Researcher: The target is an ArsR family transcriptional regulator from Limnoglobus roseus, possibly just one domain of it. The site combines a helical face with an adjoining strand, and the binder is an 88-residue miniprotein.

Target sequence: MADNKPTPTDDRRLSEQLGAVAEPTRLRIIRLLTSGPRSVGQIADGVKVEMVNASHHLRLLTRAGVLTDTKKGRHVEYRFADGVFEPATGGPHLGTLHLDSCRLTIEG

Starting binder: DFFAGFGFPGFFDYLDDKDFSDFMSSFLNADFSSEFRKFLKSLEGDREASRFVRRVVRKWKRTGKLTKEEKAKFRLLYLKAHFKVEFD

Here is the predicted structure of the unmutated complex.
Amino acid sequence: MADNKPTPTDDRRLSEQLGAVAEPTRLRIIRLLTSGPRSVGQIADGVKVEMVNASHHLRLLTRAGVLTDTKKGRHVEYRFADGVFEPATGGPHLGTLHLDSCRLTIEG
Amino acid sequence: DFFAGFGFPGFFDYLDDKDFSDFMSSFLNADFSSEFRKFLKSLEGDREASRFVRRVVRKWKRTGKLTKEEKAKFRLLYLKAHFKVEFD
Repeated sequence: MADNKPTPTDDRRLSEQLGAVAEPTRLRIIRLLTSGPRSVGQIADGVKVEMVNASHHLRLLTRAGVLTDTKKGRHVEYRFADGVFEPATGGPHLGTLHLDSCRLTIEG
Repeated sequence: DFFAGFGFPGFFDYLDDKDFSDFMSSFLNADFSSEFRKFLKSLEGDREASRFVRRVVRKWKRTGKLTKEEKAKFRLLYLKAHFKVEFD
């Protein structure tokens, strides 16, 4: 079939990842998680939205490969997917998100 | 400006009307005032981008409608304000 021919998948994936991070609530979620994993309730409180809204945003970030979730007893905890977040070693930046085809340095 | 030559159509396919409505609601929420000020500060010295953002915000508040290109450009400018982007 077309397994060796390009599809719009690369453009779509980049679009999904950039669209997922380029949103005010989701950016607050990303900044919050640079300090460690958190539950949905902690995220909703930290970014000042309702839990249903936070869950929606978390699903989008997870689908884009930015976050992953882990079951902790009865609750779900969110963190950056493996290999995505590289903490800063100094300076004013919080760190770098390593996405499929780009790197996003988070401005402090 | 890395987004000046960044005309790939795939980005527009992700930005449906509901997602953008949520974006504008969050973006214009008073609790996000520091993010809004940082975004506006990032546009200092870029007269065209400043004019575009002001026009888009006014148009959205008045009509609730933007073109796909307006939505994409607005969101890409927002991304640039908060990230340094390097493509592989």

Modeller: All the structures and outcomes here are computed, and none is confirmed by experiment. Each variant is compared with the baseline, the best design so far.

Researcher: The binder's Phe23, in helix 2, rests against the target's Glu23 and Pro24. Is F23Y predicted to be affinity-enhancing, affinity-reducing or affinity-neutral?

Modeller: Affinity-reducing, in the prediction. Tyrosine keeps both contacts, so they don't explain the drop. Its added hydroxyl may be awkward to accommodate.

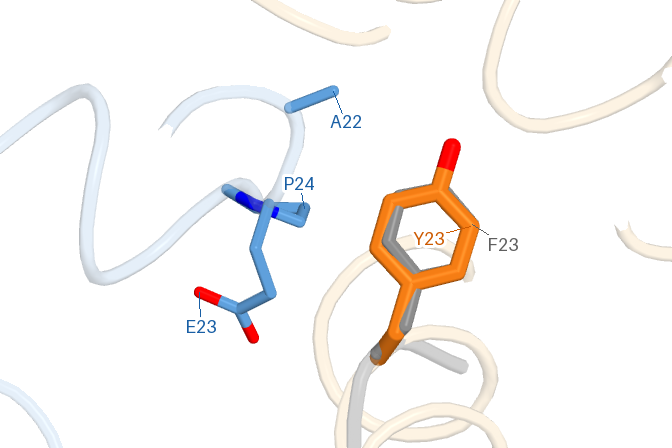
F23Y beside the target's Glu23 and Pro24, with the old side chain gray, the new one orange and target residues blue. The close-ups each come from a single predicted structure, whose polar contacts are dashed; a bond that most other predictions lack is treated as absent in the text.

Researcher: The binder's loop residue Phe11 packs against the target's Ser15 and Leu18, with a backbone hydrogen bond to Ser15. What does F11Y do to predicted affinity?

Modeller: Lowers it. Tyr11 trades those contacts for packing and a hydrogen bond with the target's Arg12, apparently a poor exchange in this loop arrangement.

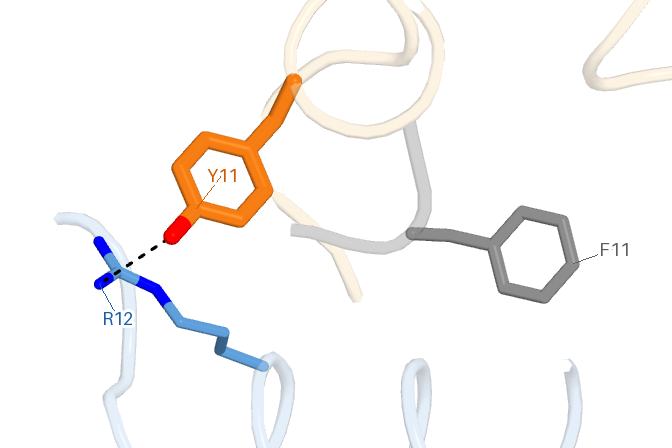
F11Y near the target's Arg12, with the old binder laid onto the new pose.

Researcher: The binder's terminal Asp88 pairs backbones with the target's Ser101 and forms a salt bridge with Arg103. Does the D88S variant hold on as well?

Modeller: Yes, just as well, by prediction. Serine loses the salt bridge but keeps the pairing and adds a hydrogen bond to Ser101's backbone. The charge seems dispensable.

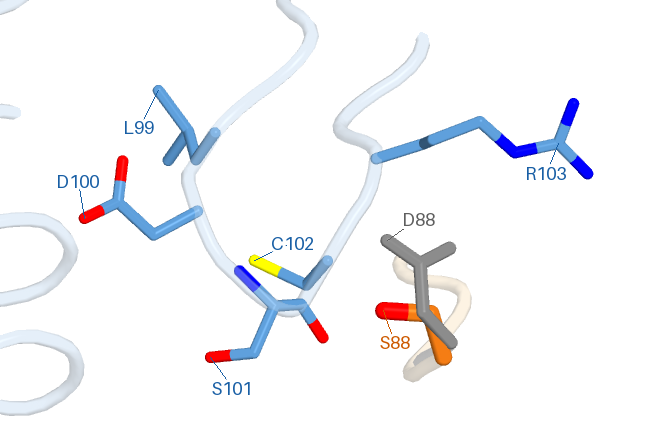
D88S beside the target's Ser101 and Arg103.

Researcher: Take F11T, Y14K and V85E together. Besides Phe11's contacts, the binder's loop residue Tyr14 touches the target's Glu16, Gly19 and Ala20, and its strand residue Val85 touches Leu104. Is binding up, down or flat?

Modeller: Predicted binding is far down, and no reliable pose emerges. Three packing side chains become polar or charged at once, which may be too much, but none can be blamed individually.

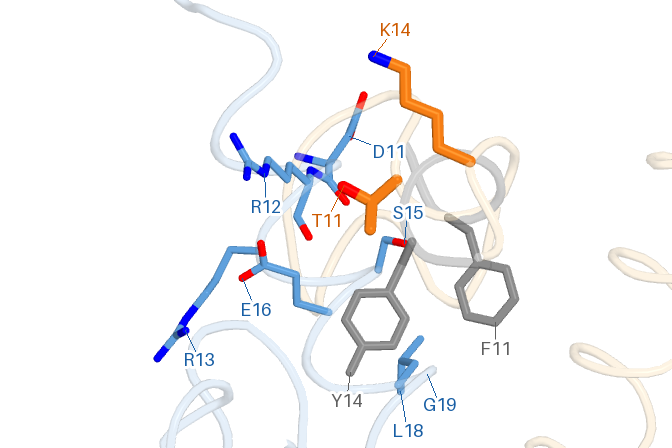
Y14K and F11T near the target's Ser15, Glu16, Leu18 and Gly19, with the variant laid onto the earlier pose.

Researcher: Does V85E alone, replacing that valine against the target's Leu104, improve on the baseline?

Modeller: No, predicted binding is on a par. Glutamate only grazes the target's Cys102, Arg103 and Leu104. The valine's packing seems nonessential, and this mutation alone doesn't account for the triple's collapse.

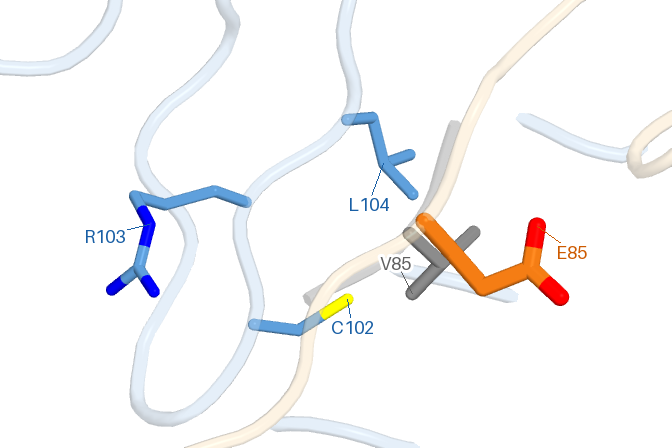
V85E beside the target's Cys102, Arg103 and Leu104.

Researcher: The binder's His82, in helix 5, touches the target's Leu27 and pairs backbones with Glu107. How would you categorise H82N?

Modeller: As affinity-enhancing in the prediction, so it joins the baseline. Asparagine keeps both contacts, leaving the gain unexplained. A smaller polar side chain may fit better at the helix's end.

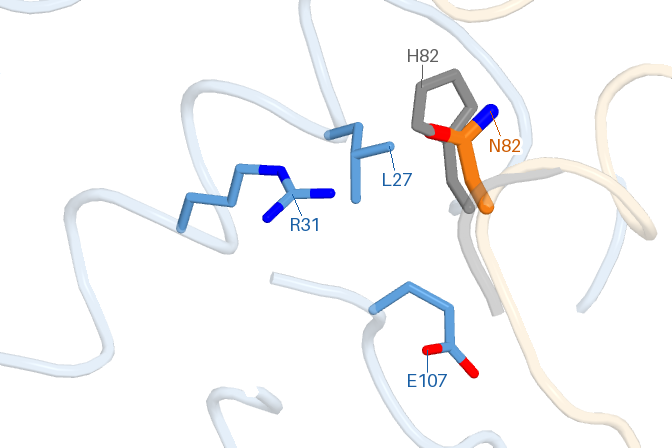
H82N among the target's Leu27, Arg31 and Glu107.

Researcher: In this baseline, the binder's Tyr14 lies against the target's Ser15 and Glu16. What does Y14D do to affinity?

Modeller: Nothing meaningful; predicted affinity holds steady. Asp14 forms a salt bridge with the target's Arg12, while the binder's Phe12 gains contacts with Ser15, Leu18 and Gly19. The loop seems able to rearrange and compensate.

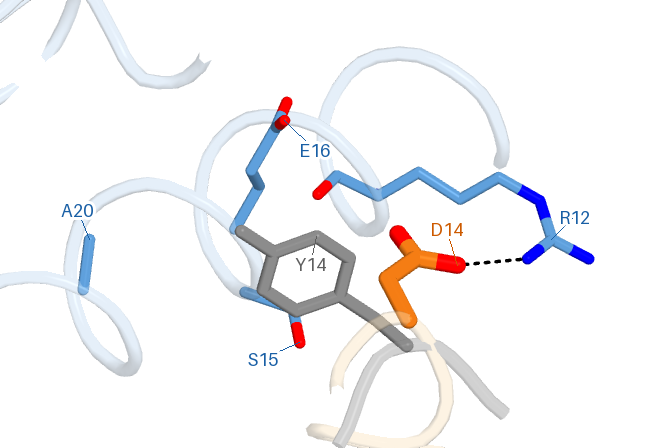
Y14D near the target's Arg12, Ser15 and Glu16.

Researcher: The binder's Phe27, in helix 2, sits against the target's Pro24. Does the F27L variant grip as well?

Modeller: Yes, and even better, by prediction, so it is carried forward. Leucine still meets Pro24, and the gain comes despite the binder's Asp19 losing its salt bridge to the target's Arg26. A smaller hydrophobic group may settle more easily against the proline ring.

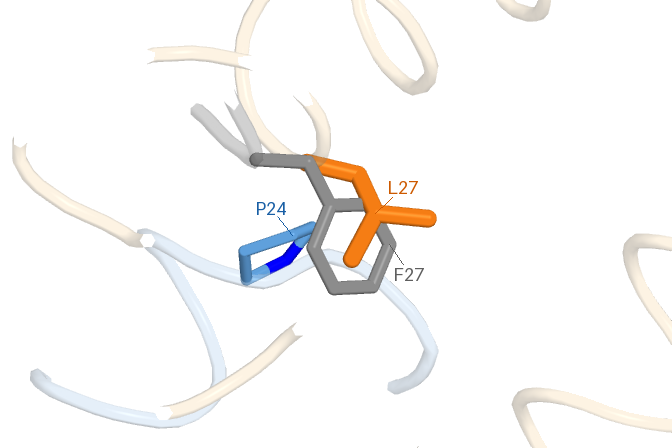
F27L against the target's Pro24.

Researcher: Consider L27I, E35P and R75A. The binder's Leu27 touches the target's Pro24, and Glu35 in helix 3 forms a salt bridge with Arg28. Its Arg75, in helix 5, hydrogen-bonds to the backbone of Gly19 and Ala22, close to the like-charged Arg26. Up, down or flat?

Modeller: Sharply down in the prediction, and the pose shifts. Ile27 and Pro35 make no lasting contact, and Ala75 only brushes Ala22. Alanine cannot replace arginine's hydrogen bonds, and proline may disturb the helix, but the effects can't be separated.

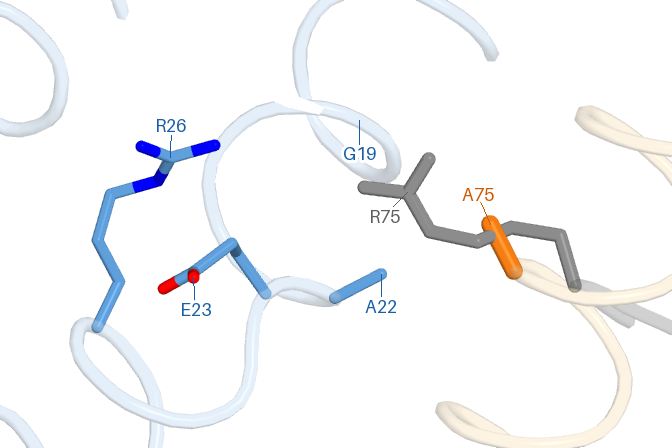
R75A near the target's Gly19, Ala22 and Arg26.

Researcher: F8R, L15R and F32W all alter binder loops. Phe8 skims the target's Leu14, Leu15 skims Ser15 and Gly19, and Phe32 packs against Pro24, Thr25 and Arg28. Does this variant improve binding?

Modeller: No, predicted binding declines. Arg8 hardly reaches the target's Asp11, Arg15 hydrogen-bonds to Glu16's backbone, and Trp32 has no stable contact. The binder's Asp31 and Glu35 also lose their bonds to Arg28. That loosening may contribute, though no single mutation is isolated.

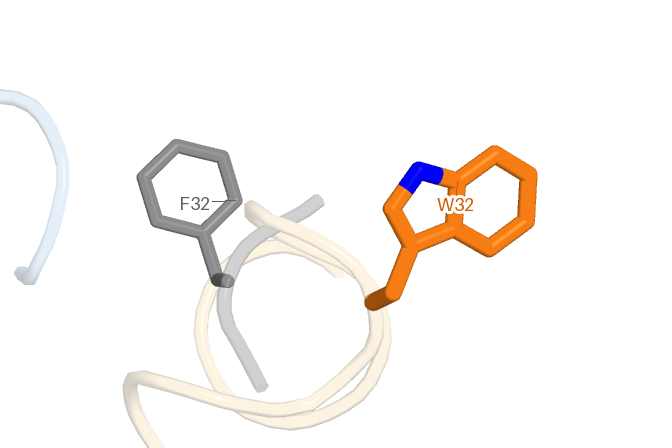
F32W, with the old binder laid onto the new pose and no target residue close enough to draw.

Researcher: The binder's Phe11 now covers the target's Leu14 and Leu18, still bonding to Ser15 through its backbone. Which category does F11D fall into?

Modeller: It is predicted to be affinity-reducing. Aspartate scarcely touches Ser15, and the binder's Asp31 and Phe32 lose contacts too. Uncovering the leucines probably costs something when nothing else makes up for it.

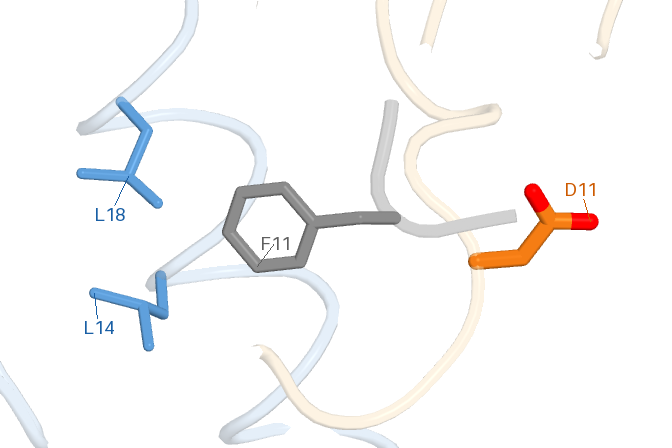
F11D near the target's Leu14 and Leu18.

Researcher: The binder's strand residue Lys84 pairs backbones with the target's Thr105. What does K84R do to affinity?

Modeller: Predicted affinity is essentially unchanged. Arginine adds packing and another hydrogen bond with Thr105, yet the retained backbone pairing probably matters more.

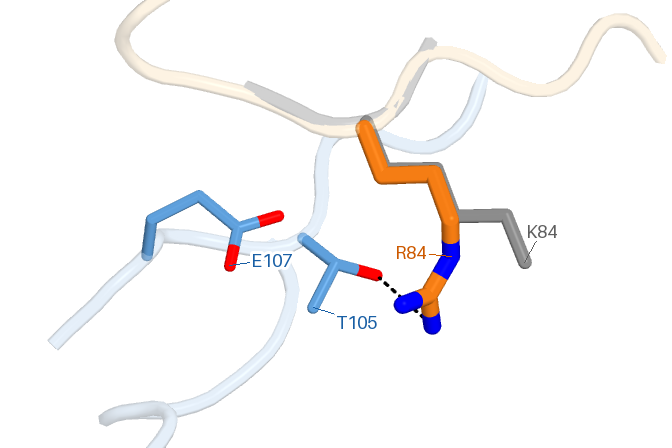
K84R beside the target's Thr105 and Glu107.

Researcher: The binder's loop residue Thr67 has no consistent target contact. Does the T67S variant hold on as well?

Modeller: Yes, equally well in the prediction. Serine makes no steady contact either, so the missing methyl group probably goes unnoticed.

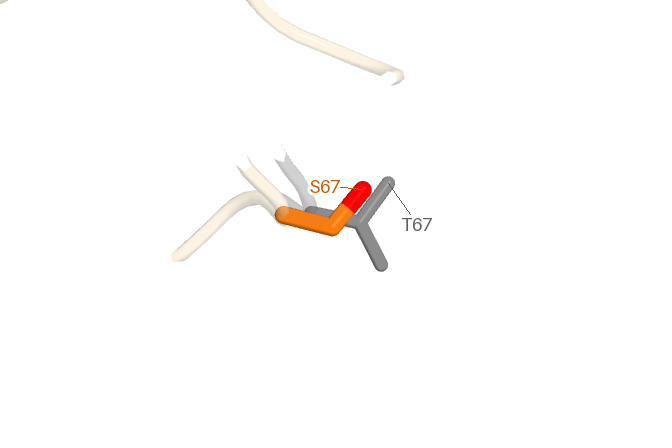
T67S, with no target residue close enough to draw.

Researcher: F23M replaces the binder's ring against the target's Glu23 and Pro24. Up, down or flat?

Modeller: Flat, as modelled. Methionine keeps both contacts. The binder's Asp19 regains its salt bridge to Arg26, while its Ser26 loses contact with Glu23 and Pro24. Given the tyrosine result, nonpolar character may matter more than aromaticity here.

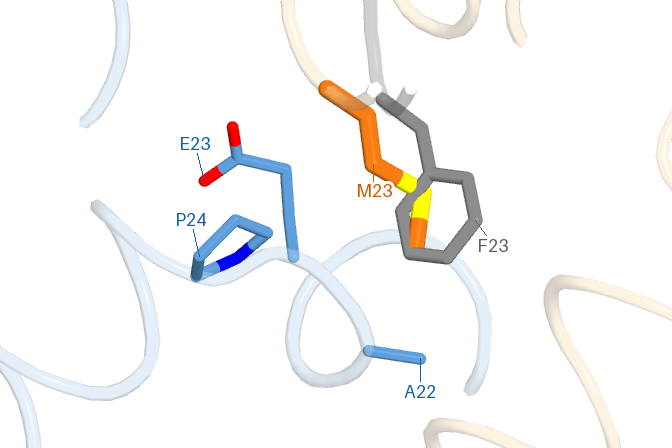
F23M beside the target's Glu23 and Pro24.

Researcher: The binder's Tyr14 currently touches the target's Asp11, Arg12 and Ser15. Does Y14F bind better than the baseline?

Modeller: No, predicted binding is comparable. Phenylalanine keeps the contacts with Arg12 and Ser15. Since aspartate is also tolerated, neither hydroxyl nor ring seems essential.

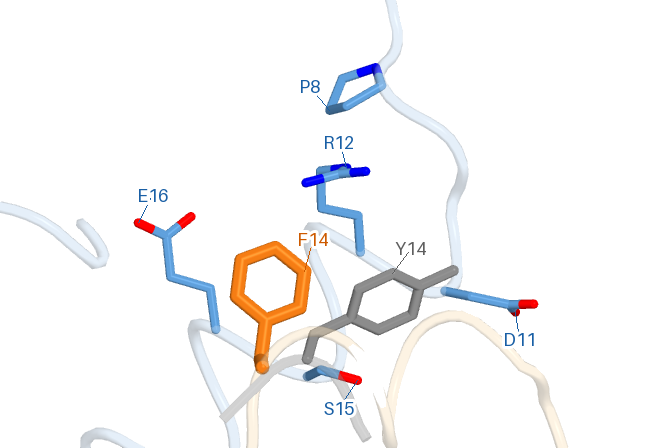
Y14F near the target's Asp11, Arg12 and Ser15.

Researcher: Take F32D, E35D and D88N. The binder's Phe32 lies on the target's Pro24, Thr25 and Arg28, its Glu35 forms a salt bridge with Arg28, and its Asp88 meets Ser101 and Arg103. How do you classify this variant?

Modeller: As affinity-neutral, by prediction. Asp32 makes no lasting contact, but Asp35 keeps the salt bridge and touches Pro24. Asn88 keeps its backbone pairing without the bridge to Arg103. Phe32's packing therefore looks expendable, at least in this combination.

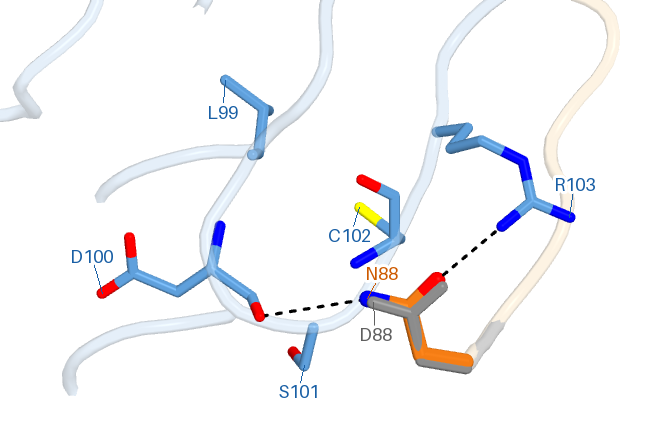
D88N beside the target's Ser101 and Arg103.

Researcher: Consider F11K, Y14D and S26T. The binder's Phe11 contacts the target's Leu14, Ser15 and Leu18, and its Tyr14 touches Asp11, Arg12 and Ser15. Its Ser26, in helix 2, hydrogen-bonds to Glu23 and touches Pro24. What happens to predicted affinity?

Modeller: It rises, and all three mutations are kept. Lys11 makes a backbone hydrogen bond to the target's Asp11, Asp14 has no steady contact, and Thr26 retains only the Pro24 packing. The binder's Pro9 now meets Leu14, while its Phe12 and Asp13 engage Ser15. This rearranged loop may make up for losing Phe11, but no one mutation can take the credit.

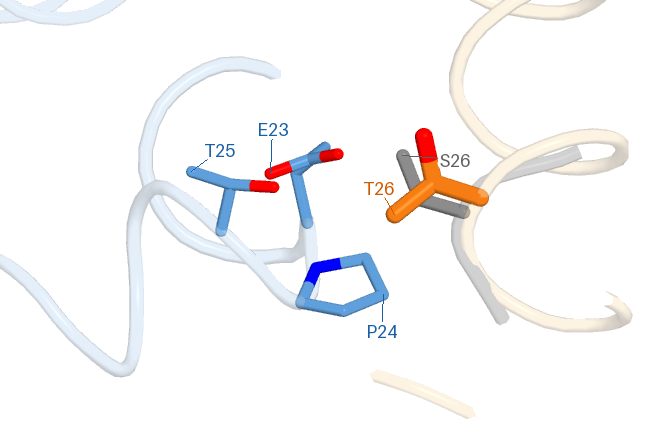
S26T near the target's Glu23, Pro24 and Thr25.

Researcher: Which design is best overall?

Modeller: That one, carrying F11K, Y14D, S26T, F27L and H82N. It is predicted to bind far better than the start, with a confidently modelled interface.

Final binder: DFFAGFGFPGKFDDLDDKDFSDFMSTLLNADFSSEFRKFLKSLEGDREASRFVRRVVRKWKRTGKLTKEEKAKFRLLYLKANFKVEFD

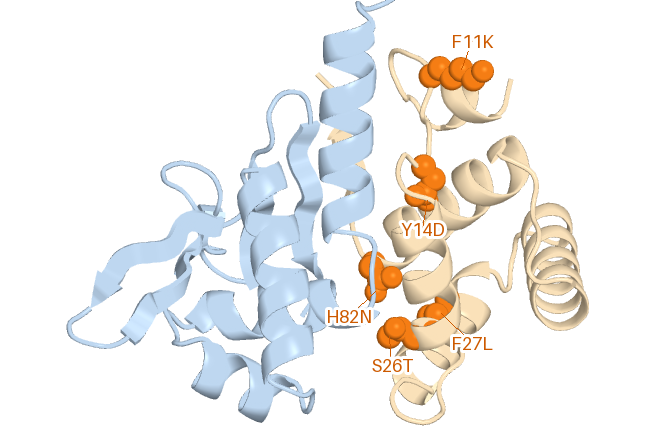
The whole final complex, with the target pale blue, the binder pale orange and side chains that differ from the start as orange spheres.

Researcher: What does this target want from a binder?

Modeller: The predictions favor nonpolar cover for its hydrophobic patches. The binder's Phe8, Pro9, Phe12, Leu79 and Phe87 shield the target's Leu14 and Leu18, while its Phe83 reaches Val21, Leu27, Leu97, Leu104 and Ile106. Its Phe23, Thr26, Leu27 and Tyr78 surround the target's Pro24. Most of these are not varied alone, so their importance is inferred from contacts. Among single mutations, binder position 27 prefers leucine to phenylalanine, 82 prefers asparagine to histidine, and 23 accepts phenylalanine or methionine.

They also favor backbone pairing from binder positions 84, 86 and 88 to the target's Thr105, Arg103 and Ser101, with some side-chain freedom at 84, 85 and 88. An acid at binder position 35 suits the target's Arg28, and the binder's Arg75 supplies hydrogen bonds to the backbone of Gly19 and Ala22.

They disfavor tyrosine at binder position 23, tyrosine or aspartate alone at 11, and changing 27, 35 and 75 together to isoleucine, proline and alanine. Phe11 appears replaceable when its loop repacks, and an extra hydrogen bond or salt bridge does not by itself mean stronger predicted binding.